Student: What is the target, and where is the nanobody meant to sit?

Tutor: It is a RelE/ParE family toxin from a type II toxin-antitoxin system of Motilimonas. The site spans a helical surface and a neighbouring strand.

Student: Here is the target sequence: MNQEVRIEYTETFEQLTNNLISFMAHHMEEDKAIEKILATIEHFEDLVKENPLAAPLSLTLLDLGIKTLREYKYNGLRILYKIKEQEMTTIQCSVIISQRQDIERVLVDHCILYK

And the starting nanobody, our first template: EVQLVESGGGLVQPGGSLRLSCAASGFTFGQLTIIGWVRRAPGKGEELVARVRAGYDFTYYADSVKGRFTISADISKNTAYLQMNSLRVEDTAVYYCARLVSASTDYDDFDIWGQGTLVTVSS

How are changes judged?

Tutor: Each variant is compared with the template, the best design so far. All structures and effects on binding are inferred from computer predictions, not measured. Numbering runs sequentially along each chain, without an antibody scheme. Changes are always in the binder, and the residues they touch are the target's.

Student: In CDR2, binder Y56 rests on the target's helical I34 and L38. Does the Y56V variant retain less predicted affinity than the template?

Tutor: Yes, far less, and no reliable bound position emerges. Valine may be too short to cover that hydrophobic patch.

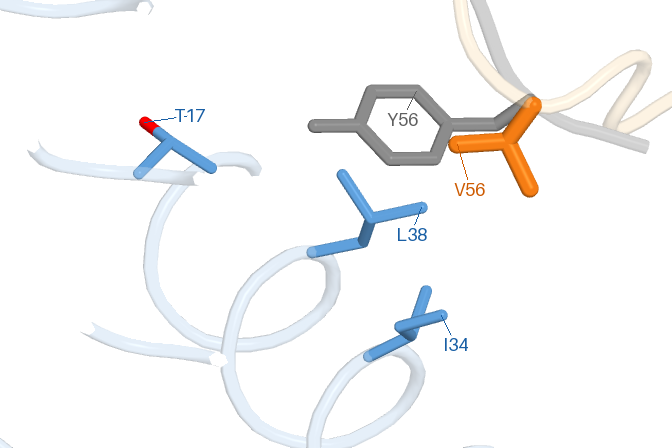
Y56V is overlaid on the template's pose near target T17, I34 and L38, with the old side chain gray, the new one orange and target residues blue. Dashes in these pictures mark polar contacts in a single prediction; the description keeps to bonds found in a majority of the models.

Student: What's the binding verdict on Y56F, at the same patch?

Tutor: Indifferent: no real change is predicted, so Y56 stays. Phenylalanine keeps both contacts, and binder Q31 gains a hydrogen bond to the target's E14 backbone. The hydroxyl seems dispensable here.

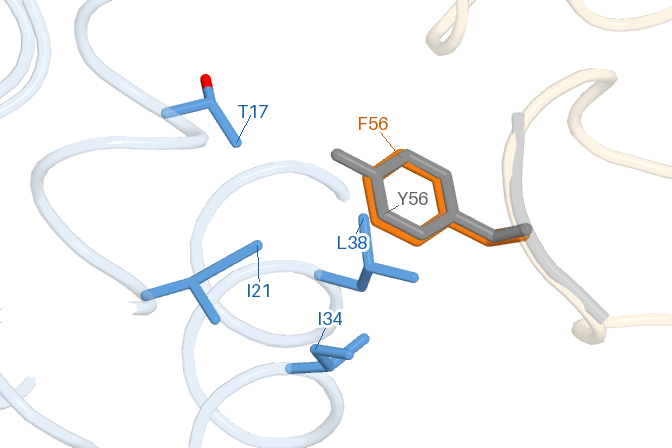
Y56F is shown with target T17, I21, I34 and L38.

Student: In CDR3, binder A103 leans on target E42. Does A103G favour binding or disfavour it?

Tutor: Neither, the prediction suggests, and the template stands. Glycine trades that contact for a hydrogen bond from its backbone to target E45, perhaps an even exchange.

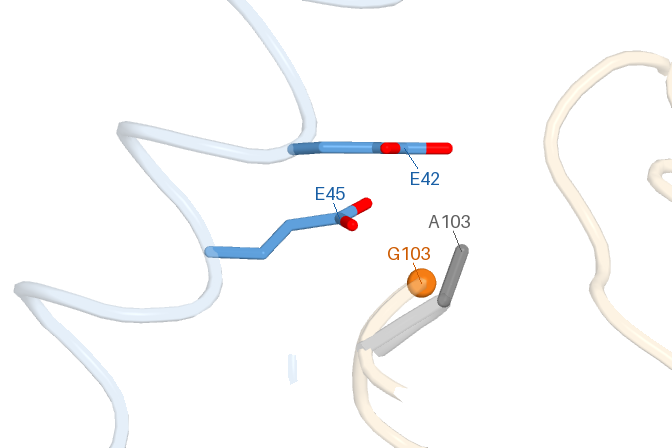
A103G is shown with target E42 and E45.

Student: In CDR1, binder L32 nestles against target Y9, F13 and I41. Binder G30 only grazes target E14, the binder's own I34 grazes E45, and S104 in CDR3 grazes D46 and K49. Does G30A/L32V/I34L/S104I retain less predicted affinity?

Tutor: Yes, far less, with no dependable placement. Shortening L32, the most engaged of these residues, is a plausible cause, but the changes cannot be separated.

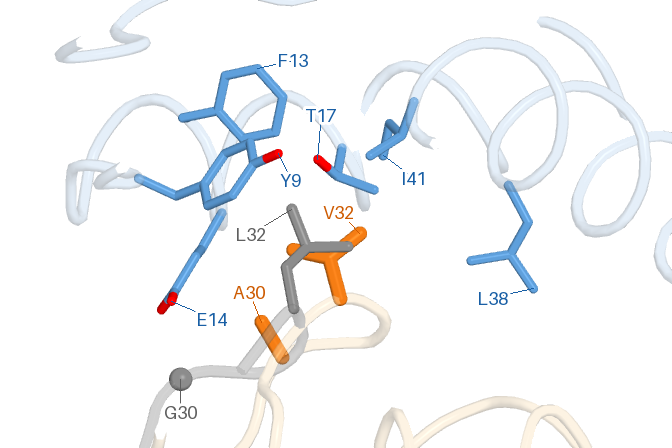
L32V and G30A are shown with target Y9, F13, E14 and I41.

Student: What's the verdict on Y56L, replacing the ring that lies on target I34 and L38?

Tutor: Unfavourable: much weaker predicted binding, and no trustworthy complex. Leucine is hydrophobic too, so the ring's flat shape or reach probably matters.

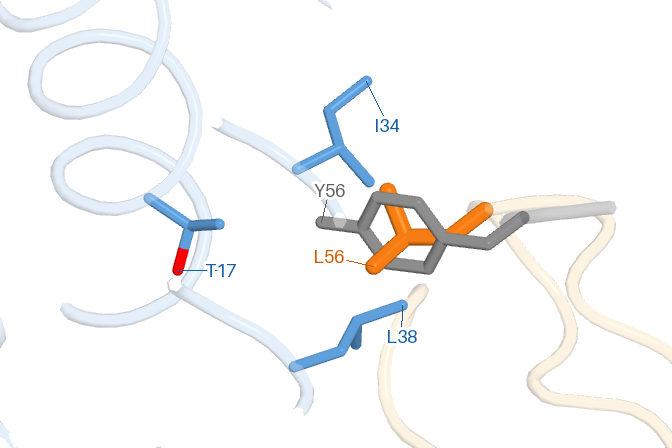
Y56L is overlaid on the template's pose near target T17, I34 and L38.

Student: In CDR3, binder S102 touches target E45 and K49, hydrogen bonding to the latter. Does S102W favour binding or disfavour it?

Tutor: The prediction disfavours it. Tryptophan adds target V5 and I7 but loses the hydrogen bond, while binder V101 and D109 stop packing against I7 and K49, respectively. Its bulk may displace its neighbours.

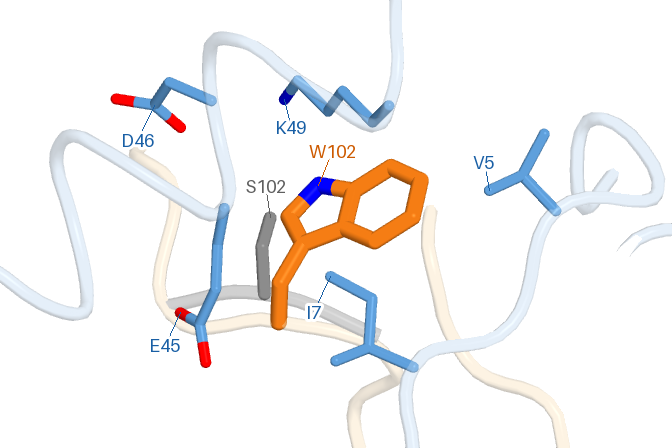
S102W is shown with target V5, I7, E45 and K49.

Student: Binder R99, in CDR3, sits near another positive charge, target R6. Does R99K retain less predicted affinity?

Tutor: No, about the same, so R99 stays. Lysine just brushes target I7, binder F58 gains contact with target E42, and binder D109 loses its packing on K49. Keeping the positive charge may be why little changes overall.

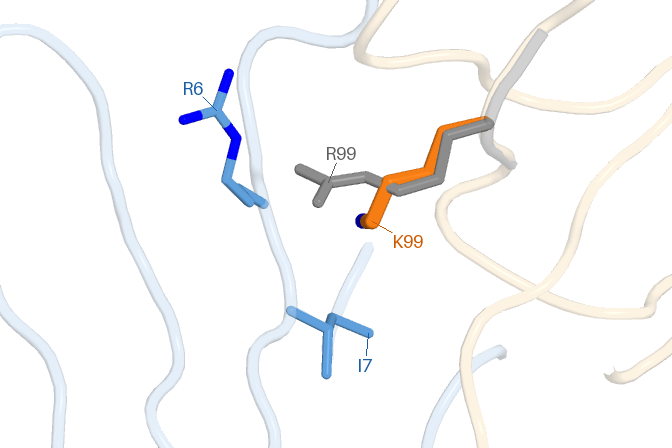
R99K is shown with target R6 and I7.

Student: What's the verdict on Y56W, enlarging the ring over target I34 and L38?

Tutor: Unfavourable: weaker predicted binding. Tryptophan keeps L38 and reaches target T17 but leaves I34, suggesting that a single ring fits this patch better.

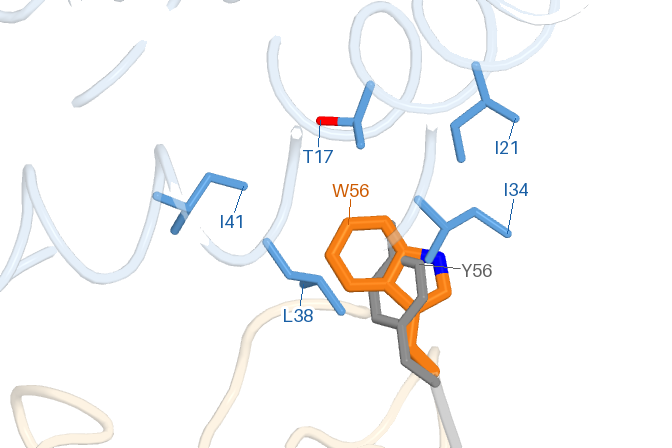
Y56W is shown with target T17, I34 and L38.

Student: Binder L32 lies against target Y9, F13 and I41. Does L32I favour binding or disfavour it?

Tutor: It strongly disfavours predicted binding, leaving no convincing docked arrangement. Isoleucine is the same size but branches nearer the backbone, so this hydrophobic pocket appears sensitive to shape.

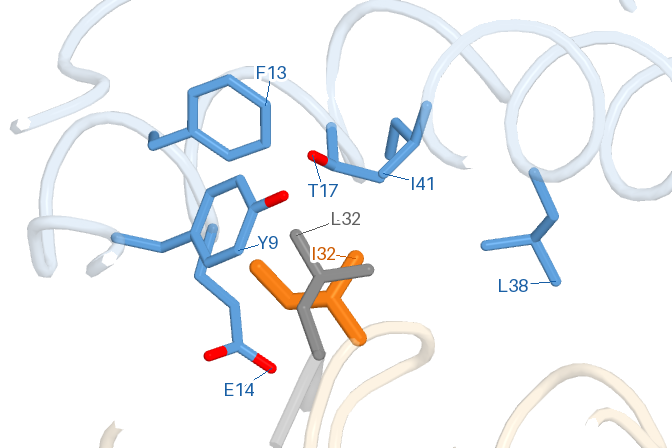
L32I is shown with target Y9, F13 and I41.

Student: In CDR2, binder R53 forms a salt bridge with target E45. Does R53M retain less predicted affinity?

Tutor: Yes, far less, and the binder cannot be placed reliably. Methionine is long but uncharged, so losing the salt bridge is the likely cost.

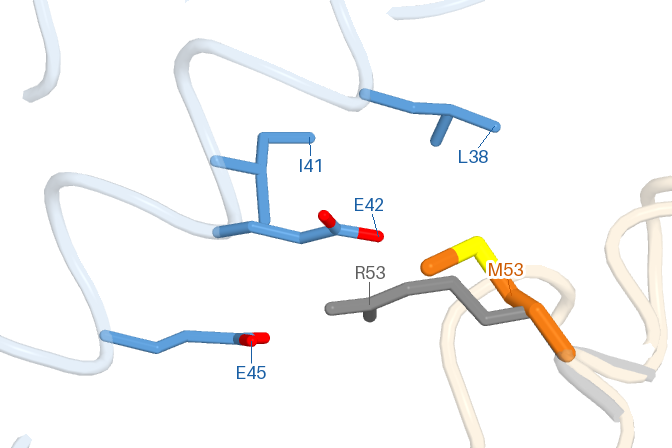
R53M is overlaid on the template's pose near target E42 and E45.

Student: Binder F58, also in CDR2, touches target I34, E35 and L38. What's the verdict on F58K?

Tutor: Favourable: stronger predicted binding, and this becomes the template. Lysine keeps only the L38 contact, so packing doesn't explain the gain. Its positive charge may suit the helix's nearby glutamates.

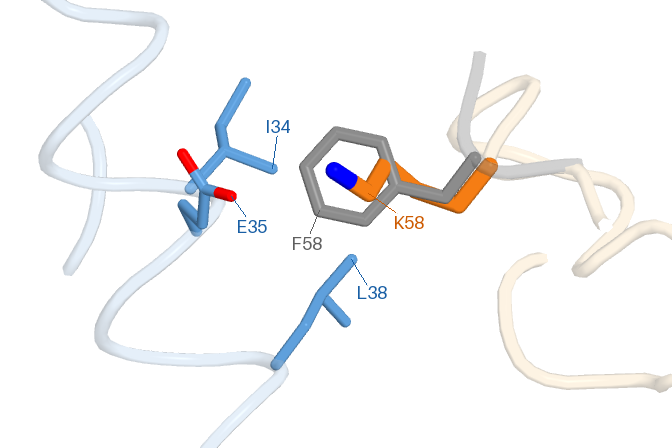
F58K is shown with target I34, E35 and L38.

Student: In CDR1, binder Q31 rests on target E14 and hydrogen bonds to it through its own backbone. Does Q31W favour binding or disfavour it?

Tutor: Neither, by the prediction, so Q31 stays. Tryptophan keeps the backbone bond, which needs no particular side chain, but its ring finds no steady partner.

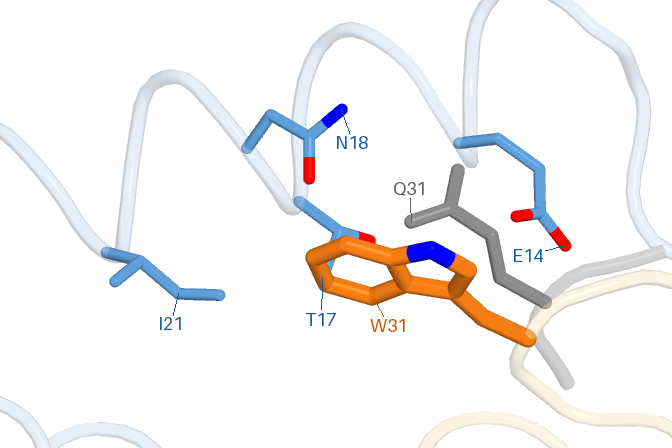
Q31W is shown with target E14, T17, N18 and I21.

Student: Binder Q31 touches target E14, L32 fills its pocket, R99 lies near target R6, and D106 in CDR3 has no lasting contact. Does Q31H/L32M/R99Q/D106M retain less predicted affinity?

Tutor: Yes, it retains less. Binder H31 hydrogen bonds to E14, M32 keeps the pocket and adds target T17, and Q99 and M106 touch nothing consistently. These contacts neither explain the loss nor single out a change.

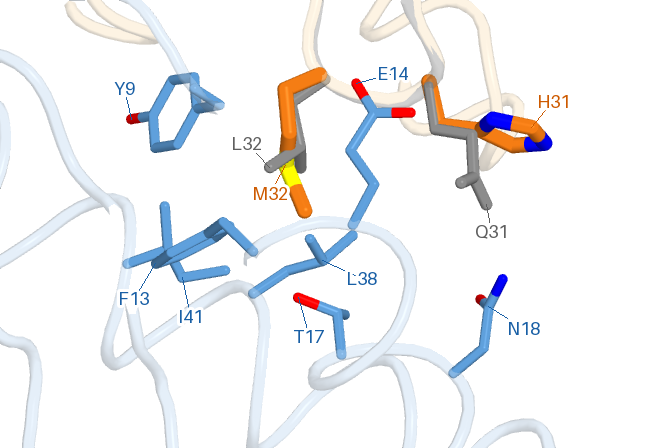
L32M and Q31H are shown with target Y9, F13, E14, T17 and I41.

Student: Binder Y56 covers target I34 and L38, and S102 meets E45 and K49. In CDR3, D109 and D111 form salt bridges with target K49 and R6, respectively. What's the verdict on Y56I/S102T/D109F/D111T?

Tutor: Unfavourable: much weaker predicted binding, without a credible pose. Losing the ring could suffice, judging by Y56V and Y56L, though removing both acidic residues may contribute.

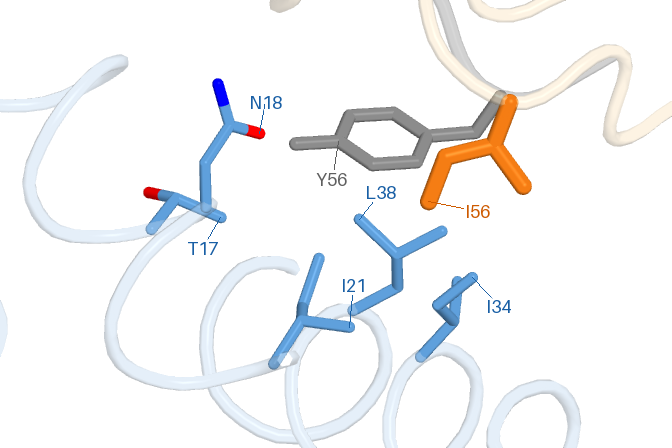
Y56I is overlaid on the template's pose near target I21, I34 and L38.

Student: Binder G30 skims target E14, while Y56, S102 and D109 have the contacts just described. Does G30M/Y56F/S102V/D109P favour binding or disfavour it?

Tutor: It favours predicted binding, and all four changes enter the template. The pose shifts. Binder M30 meets target E11 and E14, F56 keeps I34 and L38, and P109 has no stable partner. Binder V102 packs against target I7, E45 and K49, while binder L32 gains contact with E14.

Backbone-to-backbone hydrogen bonds now join binder V102 to target I7 and binder S104 to target V5, and binder R99 is no longer close to R6. Pairing CDR3 with the target's strand may drive the gain, but no single change can take the credit.

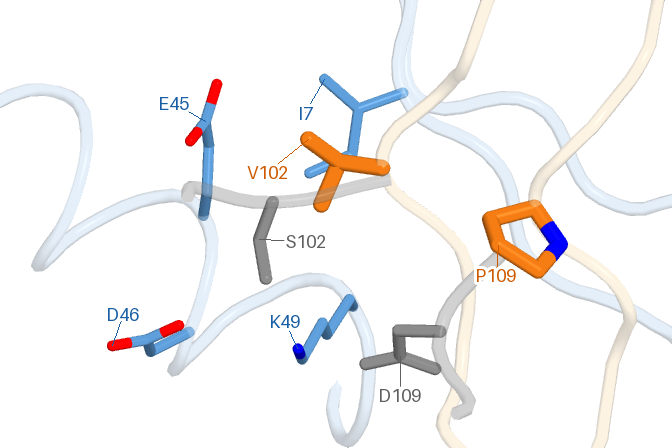
S102V and D109P are shown with target I7, E45, D46 and K49.

Student: Binder D111 now only grazes target R6. Does D111Y retain less predicted affinity?

Tutor: Yes, it retains less. Tyrosine makes no lasting contact. Binder A103 and T105 gain packing on target R6 and E4, but V102 leaves K49 and T105 loses its hydrogen bonds to target E50. The negative charge may help position the loop even without close contact.

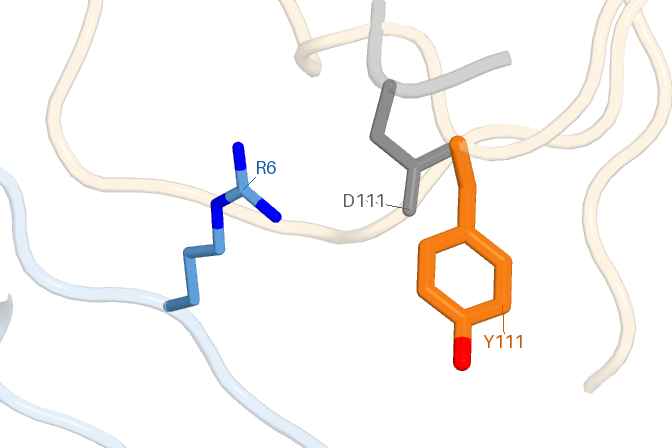
D111Y is shown with target R6.

Student: In this template, binder Q31 hydrogen bonds to target N18 and, through its backbone, to E14. What's the verdict on Q31W here?

Tutor: Favourable: stronger predicted binding, so W31 joins the template. It keeps both bonds and lies across target T17, N18, I21 and I34, while binder F56 gains target I41. The same change made little difference earlier, so the shifted pose probably brings this surface within the ring's reach.

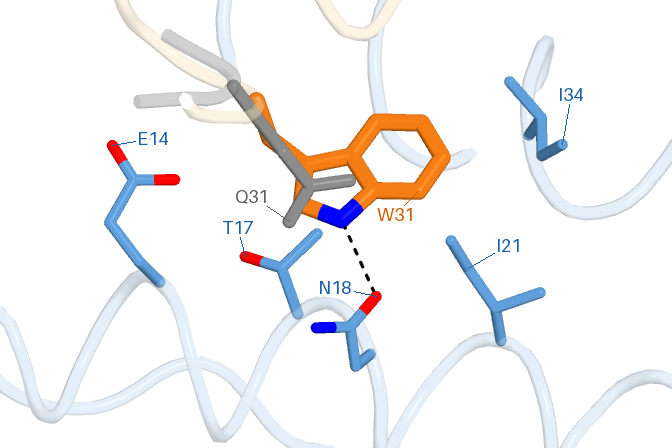
Q31W is shown with target E14, T17, N18, I21 and I34.

Student: Binder W31 has those contacts, and L32 touches target Y9, F13, E14 and I41. Binder R53 pairs with target E45, while K58 touches L38 and forms a salt bridge with E42. Does W31M/L32I/R53K/K58M favour binding or disfavour it?

Tutor: The prediction strongly disfavours it, and no reliable complex appears. L32I was very damaging alone in an earlier template, but losing the broad ring or altering the salt bridges could also matter.

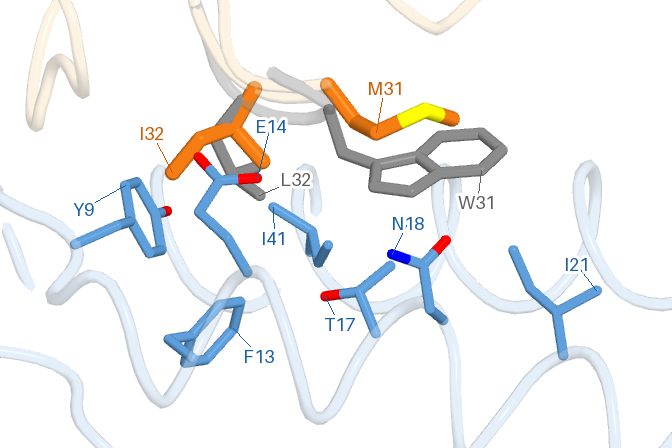
W31M and L32I are overlaid on the template's pose near target Y9, F13, T17, I21 and I41.

Student: Binder F56 now touches target I34, I37, L38 and I41. Does F56Y retain less predicted affinity?

Tutor: Yes, far less. Tyrosine keeps only I34 and L38, although binder K58 adds packing on target E42. These rings were interchangeable at the start. Phenylalanine now seems to sit deeper among hydrophobic residues, where burying a hydroxyl would be costly.

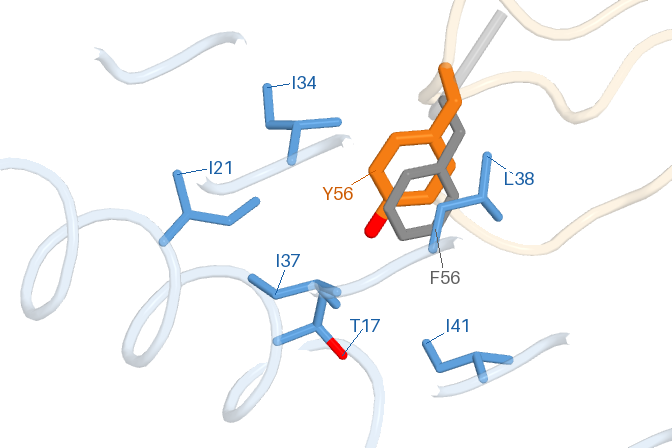
F56Y is shown with target I34, I37, L38 and I41.

Student: Which design comes out best overall?

Tutor: The one carrying G30M/Q31W/Y56F/F58K/S102V/D109P. Its predicted binding is far better than the starting design's, and its interface is modelled with confidence.

Its sequence is: EVQLVESGGGLVQPGGSLRLSCAASGFTFMWLTIIGWVRRAPGKGEELVARVRAGFDKTYYADSVKGRFTISADISKNTAYLQMNSLRVEDTAVYYCARLVVASTDYDPFDIWGQGTLVTVSS

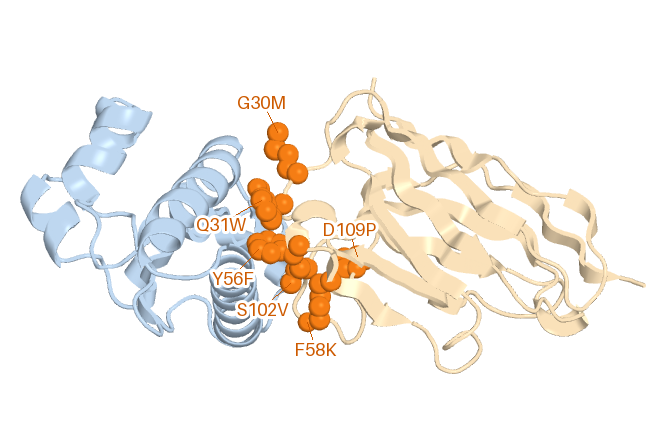
The whole final complex is shown with the target pale blue, the binder pale orange and side chains that differ from the start as orange spheres.

Student: So what does this target want from a binder?

Tutor: The predictions favour a closely fitted hydrophobic core on the helices: binder L32 against target Y9, F13 and I41, binder F56 against I34, I37, L38 and I41, and binder W31 across T17, N18, I21 and I34. Beside it they favour positive charges, with binder R53 and K58 pairing with target E45 and E42. In CDR3 they favour a compact residue at 102, backbone pairing from V102 and S104 to target I7 and V5, and aspartate over tyrosine at 111.

They argue against branching near the backbone at binder position 32, an uncharged residue at 53, aliphatic side chains or tryptophan at 56, and great bulk at 102. Some preferences depend on the pose: once CDR3 pairs with the strand, the predictions favour tryptophan at 31 and a ring without a hydroxyl at 56.